# Reworking a minibinder against a barietin-like toxin

The starting design is an 87-residue helical minibinder that rests against several strands and adjoining loops of its target, a snake venom vascular endothelial growth factor toxin barietin-like protein from Centruroides.

Target: MITTMIMHIFFLLELMETSESSLRLSEHLIRMDKFGRCKYPLPKVVNVWSELPEELRRENVKYRPKCTILYRCSDDSGCCSLDSDHCVAEKMEEIQLEFYEFSMVFDSIVQKTTTLTFRNHTTCECRRRNQTGPTTVT

Starting binder: SIEEEVRRFLEALGNDEELERYAEEMVEAVREGRLNEEGWSAASRALERVARRQGRARGASPAGVEARFREIIRQFQEIIWRAIDED

Here is the predicted structure of the unmutated complex.
């Protein structure tokens, strides 16, 4: 039995375990290039009331579920190369979700299924926070 | 809890068996994300019947019975409204 080879294998396995708990620079750069760019939104739990247009925010009306999941671009969803940029939506699409709607009217409560429309971000891009327009040339 | 609120409400109305059944059915429906319109109507009729019975026992005027009925239906409506939030 080759005891020396077994000890080398064990030592290499321990190094691999230690390396898995930390990243070398090249590995970290690859991870950021693959997953850290401002490209795709992340799912975010949002309060339905906060997302409703003002005309749908009526005190005698409740929607259930109280929260929903929408995909949003932010600095949390991707890193921009320039400090002057932030991660924002590039493309959006409307999403329709069914909710229970409860309305309090006179001496009763009315329930129905209703459809509410929200916007999901579908792709993200970096954009300047305080971009000024072109210099005016006289 | 909503169960405790319903129990106290029913106790104040004399633990009427028919009303208890309708109230429990309505709370269950709301928790399942449904409101039974037939059940609401049945509960309202039972509430009116109880209010008239209590009024007769106390010698209340017709206006007094009507005021009592409106008060208890409003209390029931508020309990159901809060039950929606427990979903």
């Amino acid at each position: 039995m080759i005891t020396t080879m077994i000890m080398h294998i064990f030592f290499l396995l321990e190094l691999m375990e230690t390396s898995e708990s930390s990243l070398r620079l090249s590995e970290h750069l690859i991870r950021m290039d693959k997953f850290g760019r401002c490209k795709y939104p992340l799912p975010k739990v949002v309060n339905v009331w906060s997302e409703l247009p003002e005309e749908l925010r009526r005190e005698n009306v409740k929607y259930r579920p109280k929260c929903t999941i929408l995909y949003r671009c932010s600095d949390d969803s991707g890193c921009c190369s320039l400090d002057s940029d932030h991660c924002v939506a590039e493309k959006m699409e409307e999403i329709q979700l069914e909710f229970y709607e409860f309305s309090m009217v006179f001496d009763s409560i009315v329930q129905k299924t209703t459809t509410l429309t929200f916007r999901n971000h579908t792709t993200c891009e970096c954009r300047r926070r305080n971009q000024t327009g072109p210099t005016t040339v006289t | 809890s909503i169960e405790e609120e319903v129990r106290r409400f029913l106790e104040a109305l004399g633990n009427d068996e028919e009303l208890e059944r309708y109230a429990e059915e309505m709370v269950e429906a709301v928790r399942e994300g449904r409101l039974n319109e037939e059940g609401w109507s049945a509960a309202s009729r039972a509430l009116e019947r109880v209010a008239r019975r209590q009024g007769r026992a106390r010698g209340a005027s017709p206006a007094g019975v009507e005021a009592r009925f409106r008060e208890i239906i409003r209390q029931f409506q508020e309990i159901i409204w809060r039950a929606i939030d427990e979903d």

Binder helix 4 presents Q77, I80, W81, I84 and D85 to two stretches of the target, N60 to R64 and F102 to I109. Binder W40, in helix 3, lies against target S108 and I109, while the loop from G33 to L35 makes backbone hydrogen bonds to target Q111.

All structures and effects on binding here are computed, judged from a model's assessment of the interface rather than measured. Each trial is compared with the working design, the best one so far.

## Trial 1: W81→Y

Changing W81→Y in helix 4 is predicted to be severely damaging. The tryptophan spans target N60 to K62, F102 to M104 and I109, with a backbone hydrogen bond to K62. With tyrosine, the model finds no reliable way to place the binder. A smaller ring probably cannot cover such a broad patch.

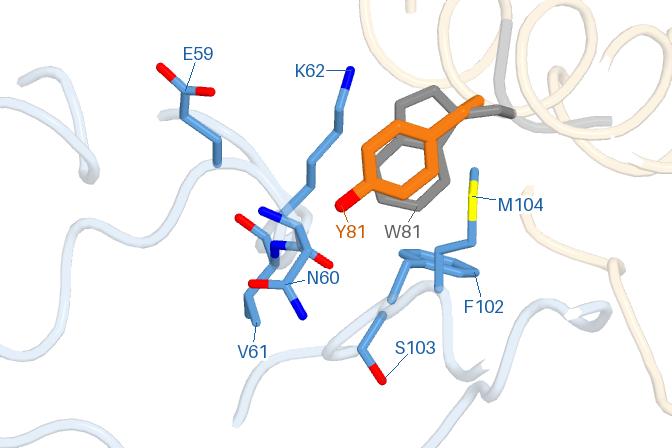
W81→Y near target V61, K62, F102 and M104, with the old side chain gray, the new one orange and target residues blue. Here and below, any dashes link polar atoms that lie close in one sampled model; only those that persist from model to model count as bonds in the text.

## Trial 2: L35→E

The loop change L35→E is predicted to be tolerated, with no clear gain. Leucine lies against target I109 and Q111 and makes a backbone hydrogen bond to Q111, whereas glutamate only grazes Q111. Binder G33 gains a backbone hydrogen bond to target Y100, which may offset the loss. The working design keeps leucine.

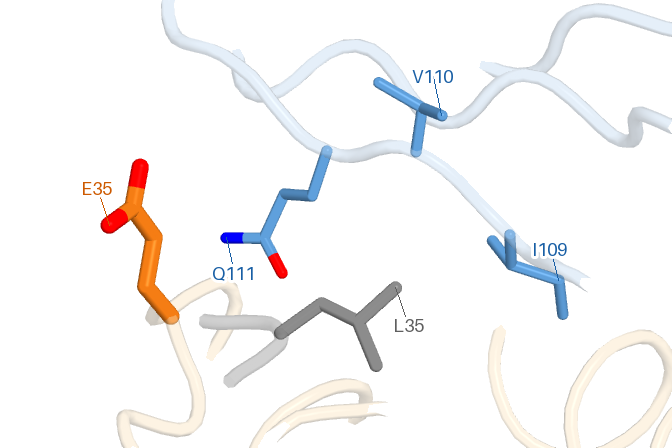
L35→E beside target I109, V110 and Q111.

## Trial 3: E32→K

Binding is predicted to be essentially unchanged by E32→K in helix 2. Either side chain just brushes target Y100, so the charge reversal probably lies too far out to matter. The change is not kept.

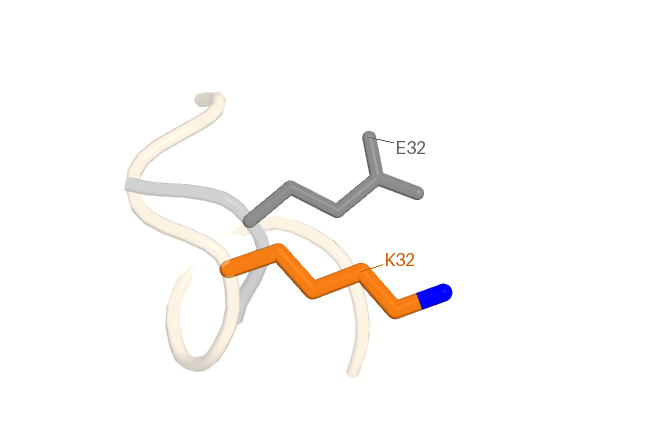
E32→K, with no target residue close enough to be drawn.

## Trial 4: L35→M

L35→M is predicted to be tolerated, though it offers no reason to replace leucine. Methionine keeps the contact with target I109 and the backbone hydrogen bond to Q111, but no longer rests against Q111. Since glutamate also fares about as well, this side chain seems to contribute little.

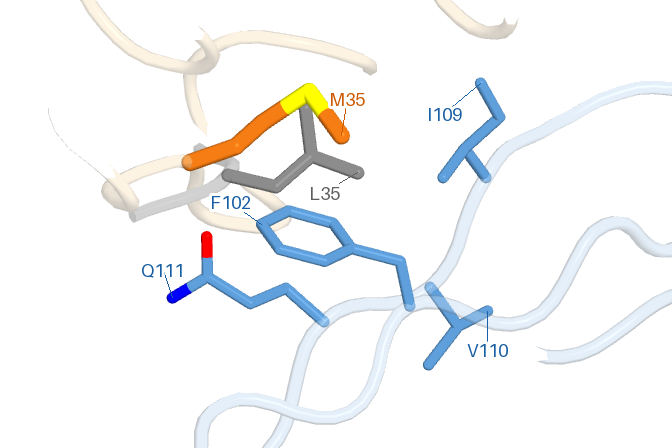
L35→M among target F102, I109 and Q111.

## Trial 5: W81→H

For W81→H, the predicted effect is highly damaging. Tryptophan's contacts across target V61, K62, F102 and M104 give way to a complex with no trustworthy arrangement. Histidine and tyrosine are both smaller aromatics, which suggests that this site needs the full nonpolar face of the indole.

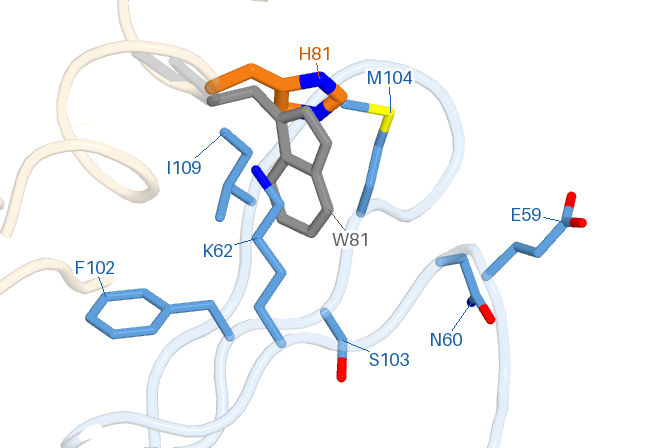
W81→H, laid onto the earlier design's pose, near target K62, F102, M104 and I109.

## Trial 6: Q77→M

In helix 4, Q77→M is predicted to be neutral. Glutamine touches target M104, D107 and I109 and hydrogen-bonds to the backbone of F106 and S108. Methionine lacks those bonds and settles against D107 and S108. The contacts do not explain why this costs so little, and glutamine stays.

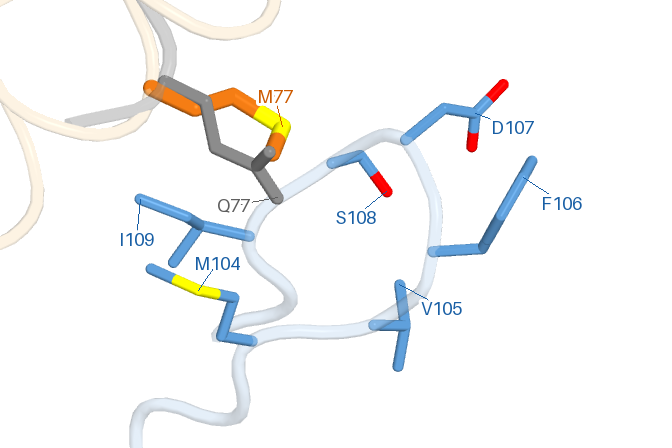
Q77→M beside the target segment from M104 to I109.

## Trial 7: Q77→R

Q77→R is predicted to be advantageous and joins the working design. Arginine keeps glutamine's contacts with target M104, D107 and I109, also lies against S108, and hydrogen-bonds to the backbone of V105 and F106 instead of F106 and S108. Its long stem and branched hydrogen-bond donor tip plausibly suit this loop, and the acidic D107 may favor its charge. Elsewhere, binder V30 meets target F102, while binder R34 loses its backbone bond to Q111.

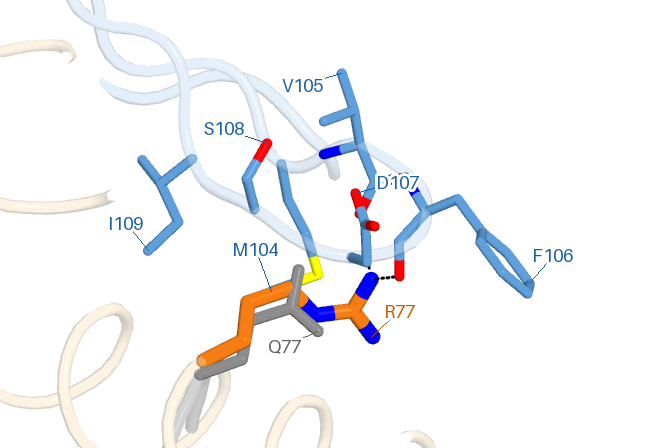
Q77→R next to target M104, V105, F106 and D107.

## Trial 8: R77→K

The conservative change R77→K is predicted to be damaging. Lysine retains target M104, I109 and the backbone bond to F106, but gives up D107, S108 and the bond to V105. Binder V30 leaves target F102, although binder R34 recovers its bond to Q111. Positive charge alone seems insufficient, so arginine's broader tip probably matters.

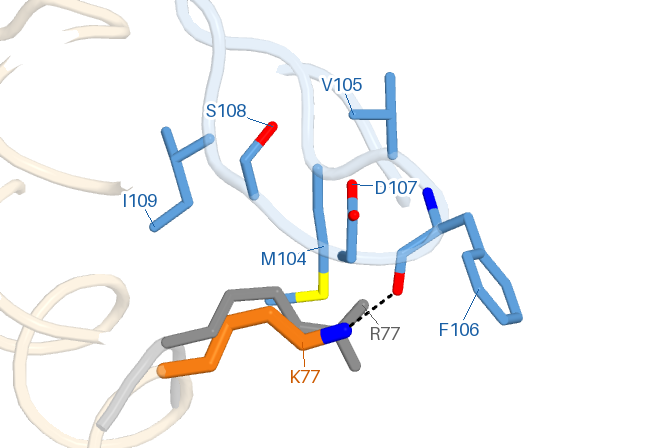
R77→K alongside target M104, V105, F106 and I109.

## Trial 9: R77→H

With R77→H, the prediction is severely damaging. Arginine follows the target from M104 to I109, but the histidine variant cannot be positioned with confidence. A short, rigid ring may fit this loop poorly, though there are no dependable contacts to confirm that.

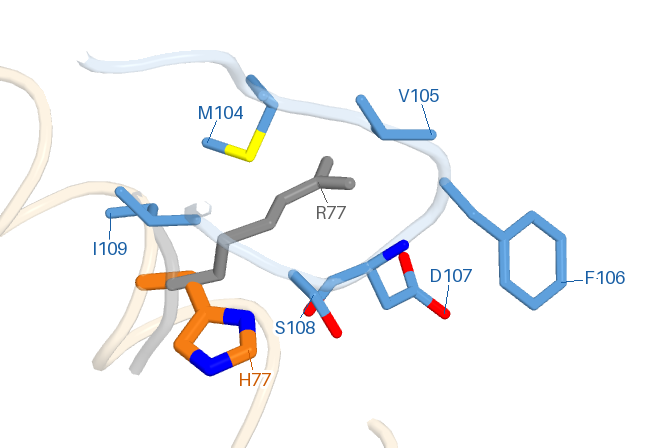
R77→H near the target segment from M104 to I109.

## Trial 10: R77→A

Trimming the side chain with R77→A is predicted to be damaging. Alanine touches only target M104 and loses arginine's hydrogen bonds. Binder V30 also parts from target F102, and binder G33 loses its bond to Q111. Yet alanine costs less than histidine, hinting that an awkward shape here is worse than a gap. The working design retains R77.

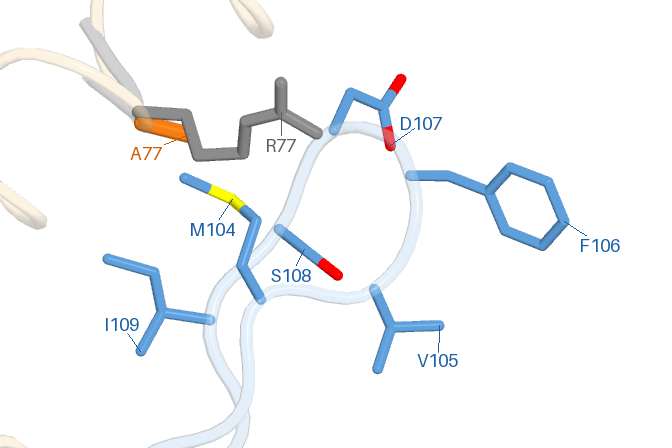
R77→A beside target M104, F106 and D107.

## Trial 11: S44→K

The helix 3 change S44→K is predicted to be advantageous and is carried forward. Serine has no consistent target contact, whereas lysine reaches D107 and forms a salt bridge. This new charge pair is the likely source of the gain. Binder R34 also regains its backbone bond to target Q111, while binder I84 no longer rests against R64.

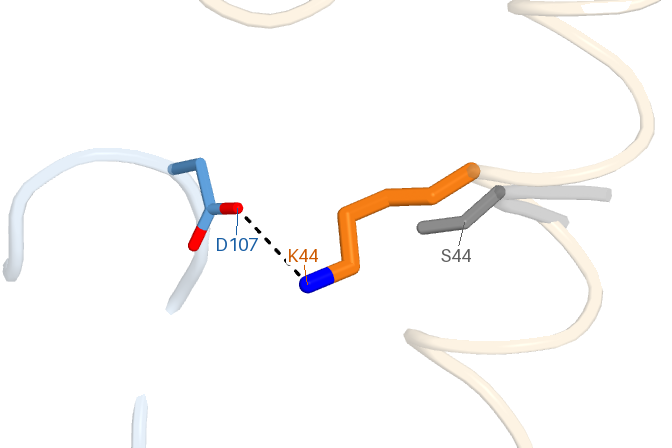
S44→K near target D107.

## Trial 12: G33→R

G33→R in the loop is predicted to be advantageous, so it enters the working design. Glycine offers only a backbone hydrogen bond to target Q111. Arginine preserves it and lies against target R64, Y100 and F102. Contact with those aromatic rings, a common arrangement for arginine, apparently outweighs the like charge of R64. Binder I84 also returns to target R64, while binder D85 loses its packing against K62.

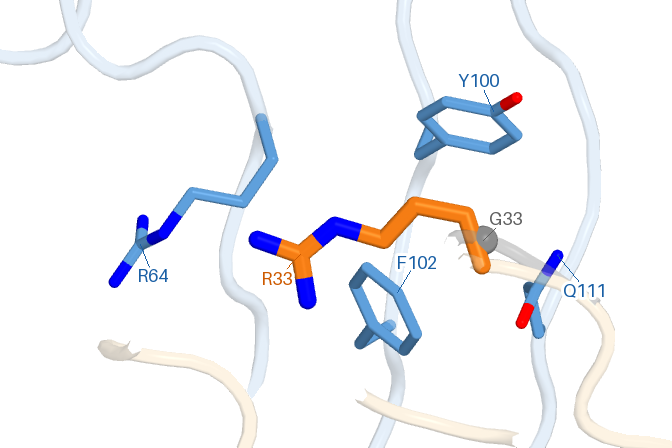
G33→R among target R64, Y100, F102 and Q111.

## Trial 13: I80→Q

Substituting I80→Q in helix 4 is predicted to be strongly damaging. Isoleucine sits against target I109, which glutamine hardly reaches. A polar amide is probably a poor partner for that nonpolar side chain, and an added backbone hydrogen bond from binder I84 to target R64 does not compensate.

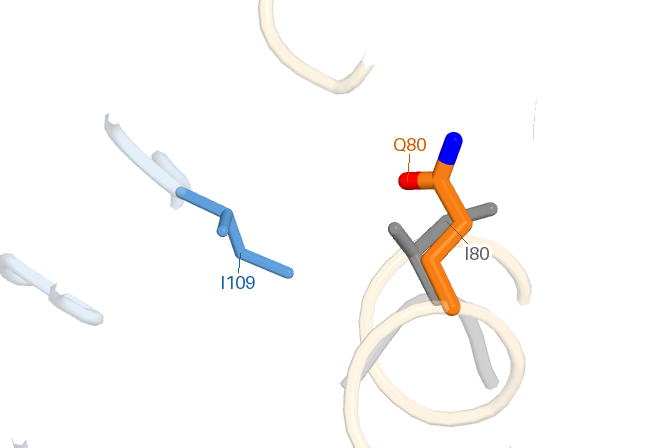
I80→Q opposite target I109.

## Trial 14: I80→F

The change I80→F is predicted to be very damaging. Like isoleucine, phenylalanine contacts target I109, and binder I84 gains a backbone bond to R64. However, binder R33 moves away from target F102 and R64, and binder R34 loses its bond to Q111. The larger ring may disturb the seating of the loop. Together with glutamine, this suggests that position 80 needs both nonpolar character and a compact shape.

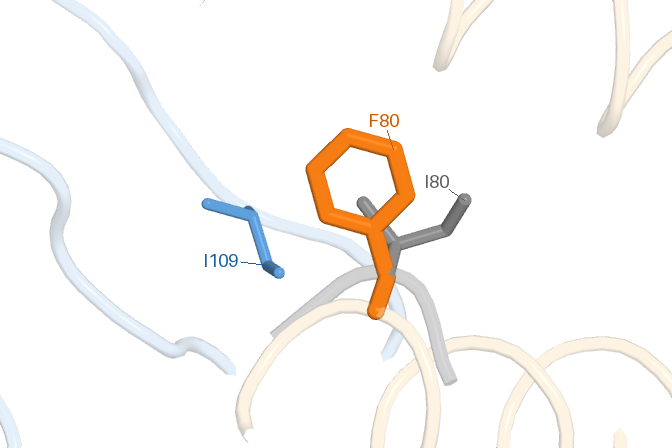
I80→F opposite target I109.

## Trial 15: R34→K

R34→K in the loop is predicted to be tolerated without benefit, and is not adopted. Arginine's backbone hydrogen bond to target Q111 is replaced by a glancing contact. That bond has come and gone in both better and worse designs, so it appears to count for little.

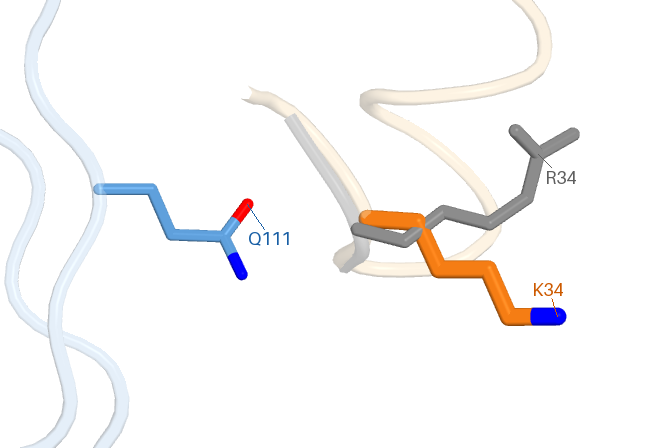
R34→K beside target Q111.

## Trial 16: I84→F

In helix 4, I84→F is predicted to be heavily damaging. Phenylalanine keeps isoleucine's contacts with target K62, R64 and F102 and adds a backbone hydrogen bond to R64, while binder L35 reaches F102. However, binder R33 loses F102, and both R33 and R34 lose their backbone bonds to Q111. The extra bulk plausibly displaces the loop, so local gains come at a cost elsewhere.

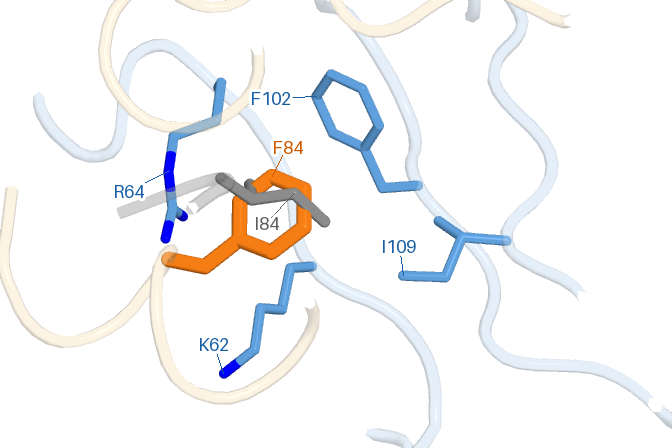
I84→F near target K62, R64, F102 and I109.

## The resulting design

The best design overall carries Q77→R, S44→K and G33→R. It is predicted to bind much better than the start, with a confidently modelled interface.

Final binder: SIEEEVRRFLEALGNDEELERYAEEMVEAVRERRLNEEGWSAAKRALERVARRQGRARGASPAGVEARFREIIRQFREIIWRAIDED

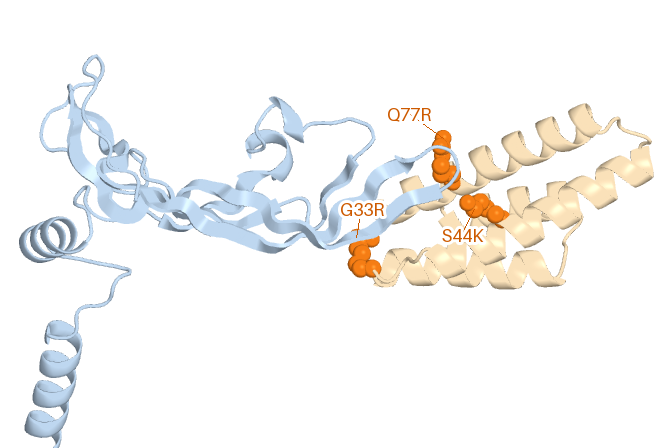
The whole final complex, with the target pale blue, the binder pale orange and the side chains that differ from the start as orange spheres.

## What this target wants from a binder

The predictions favor a closely fitted nonpolar core on binder helix 4: tryptophan at 81 across target V61, K62, F102 and M104, isoleucine at 80 against I109, and isoleucine at 84 against K62, R64 and F102. Binder W40 and the salt bridges from D85 to target K62 and R64 persist in the final model, though neither position was varied.

Around that core, the predictions favor long, basic side chains with specific partners: arginine at 77 for the backbone of target V105 and F106, lysine at 44 for D107, and arginine at 33 for Y100 and F102. Binder positions 32, 34 and 35 accept the substitutions tried. The changes to avoid, by these predictions, are smaller aromatics at 81, glutamine at 80, phenylalanine at 80 or 84, and replacing R77 with lysine, alanine or especially histidine.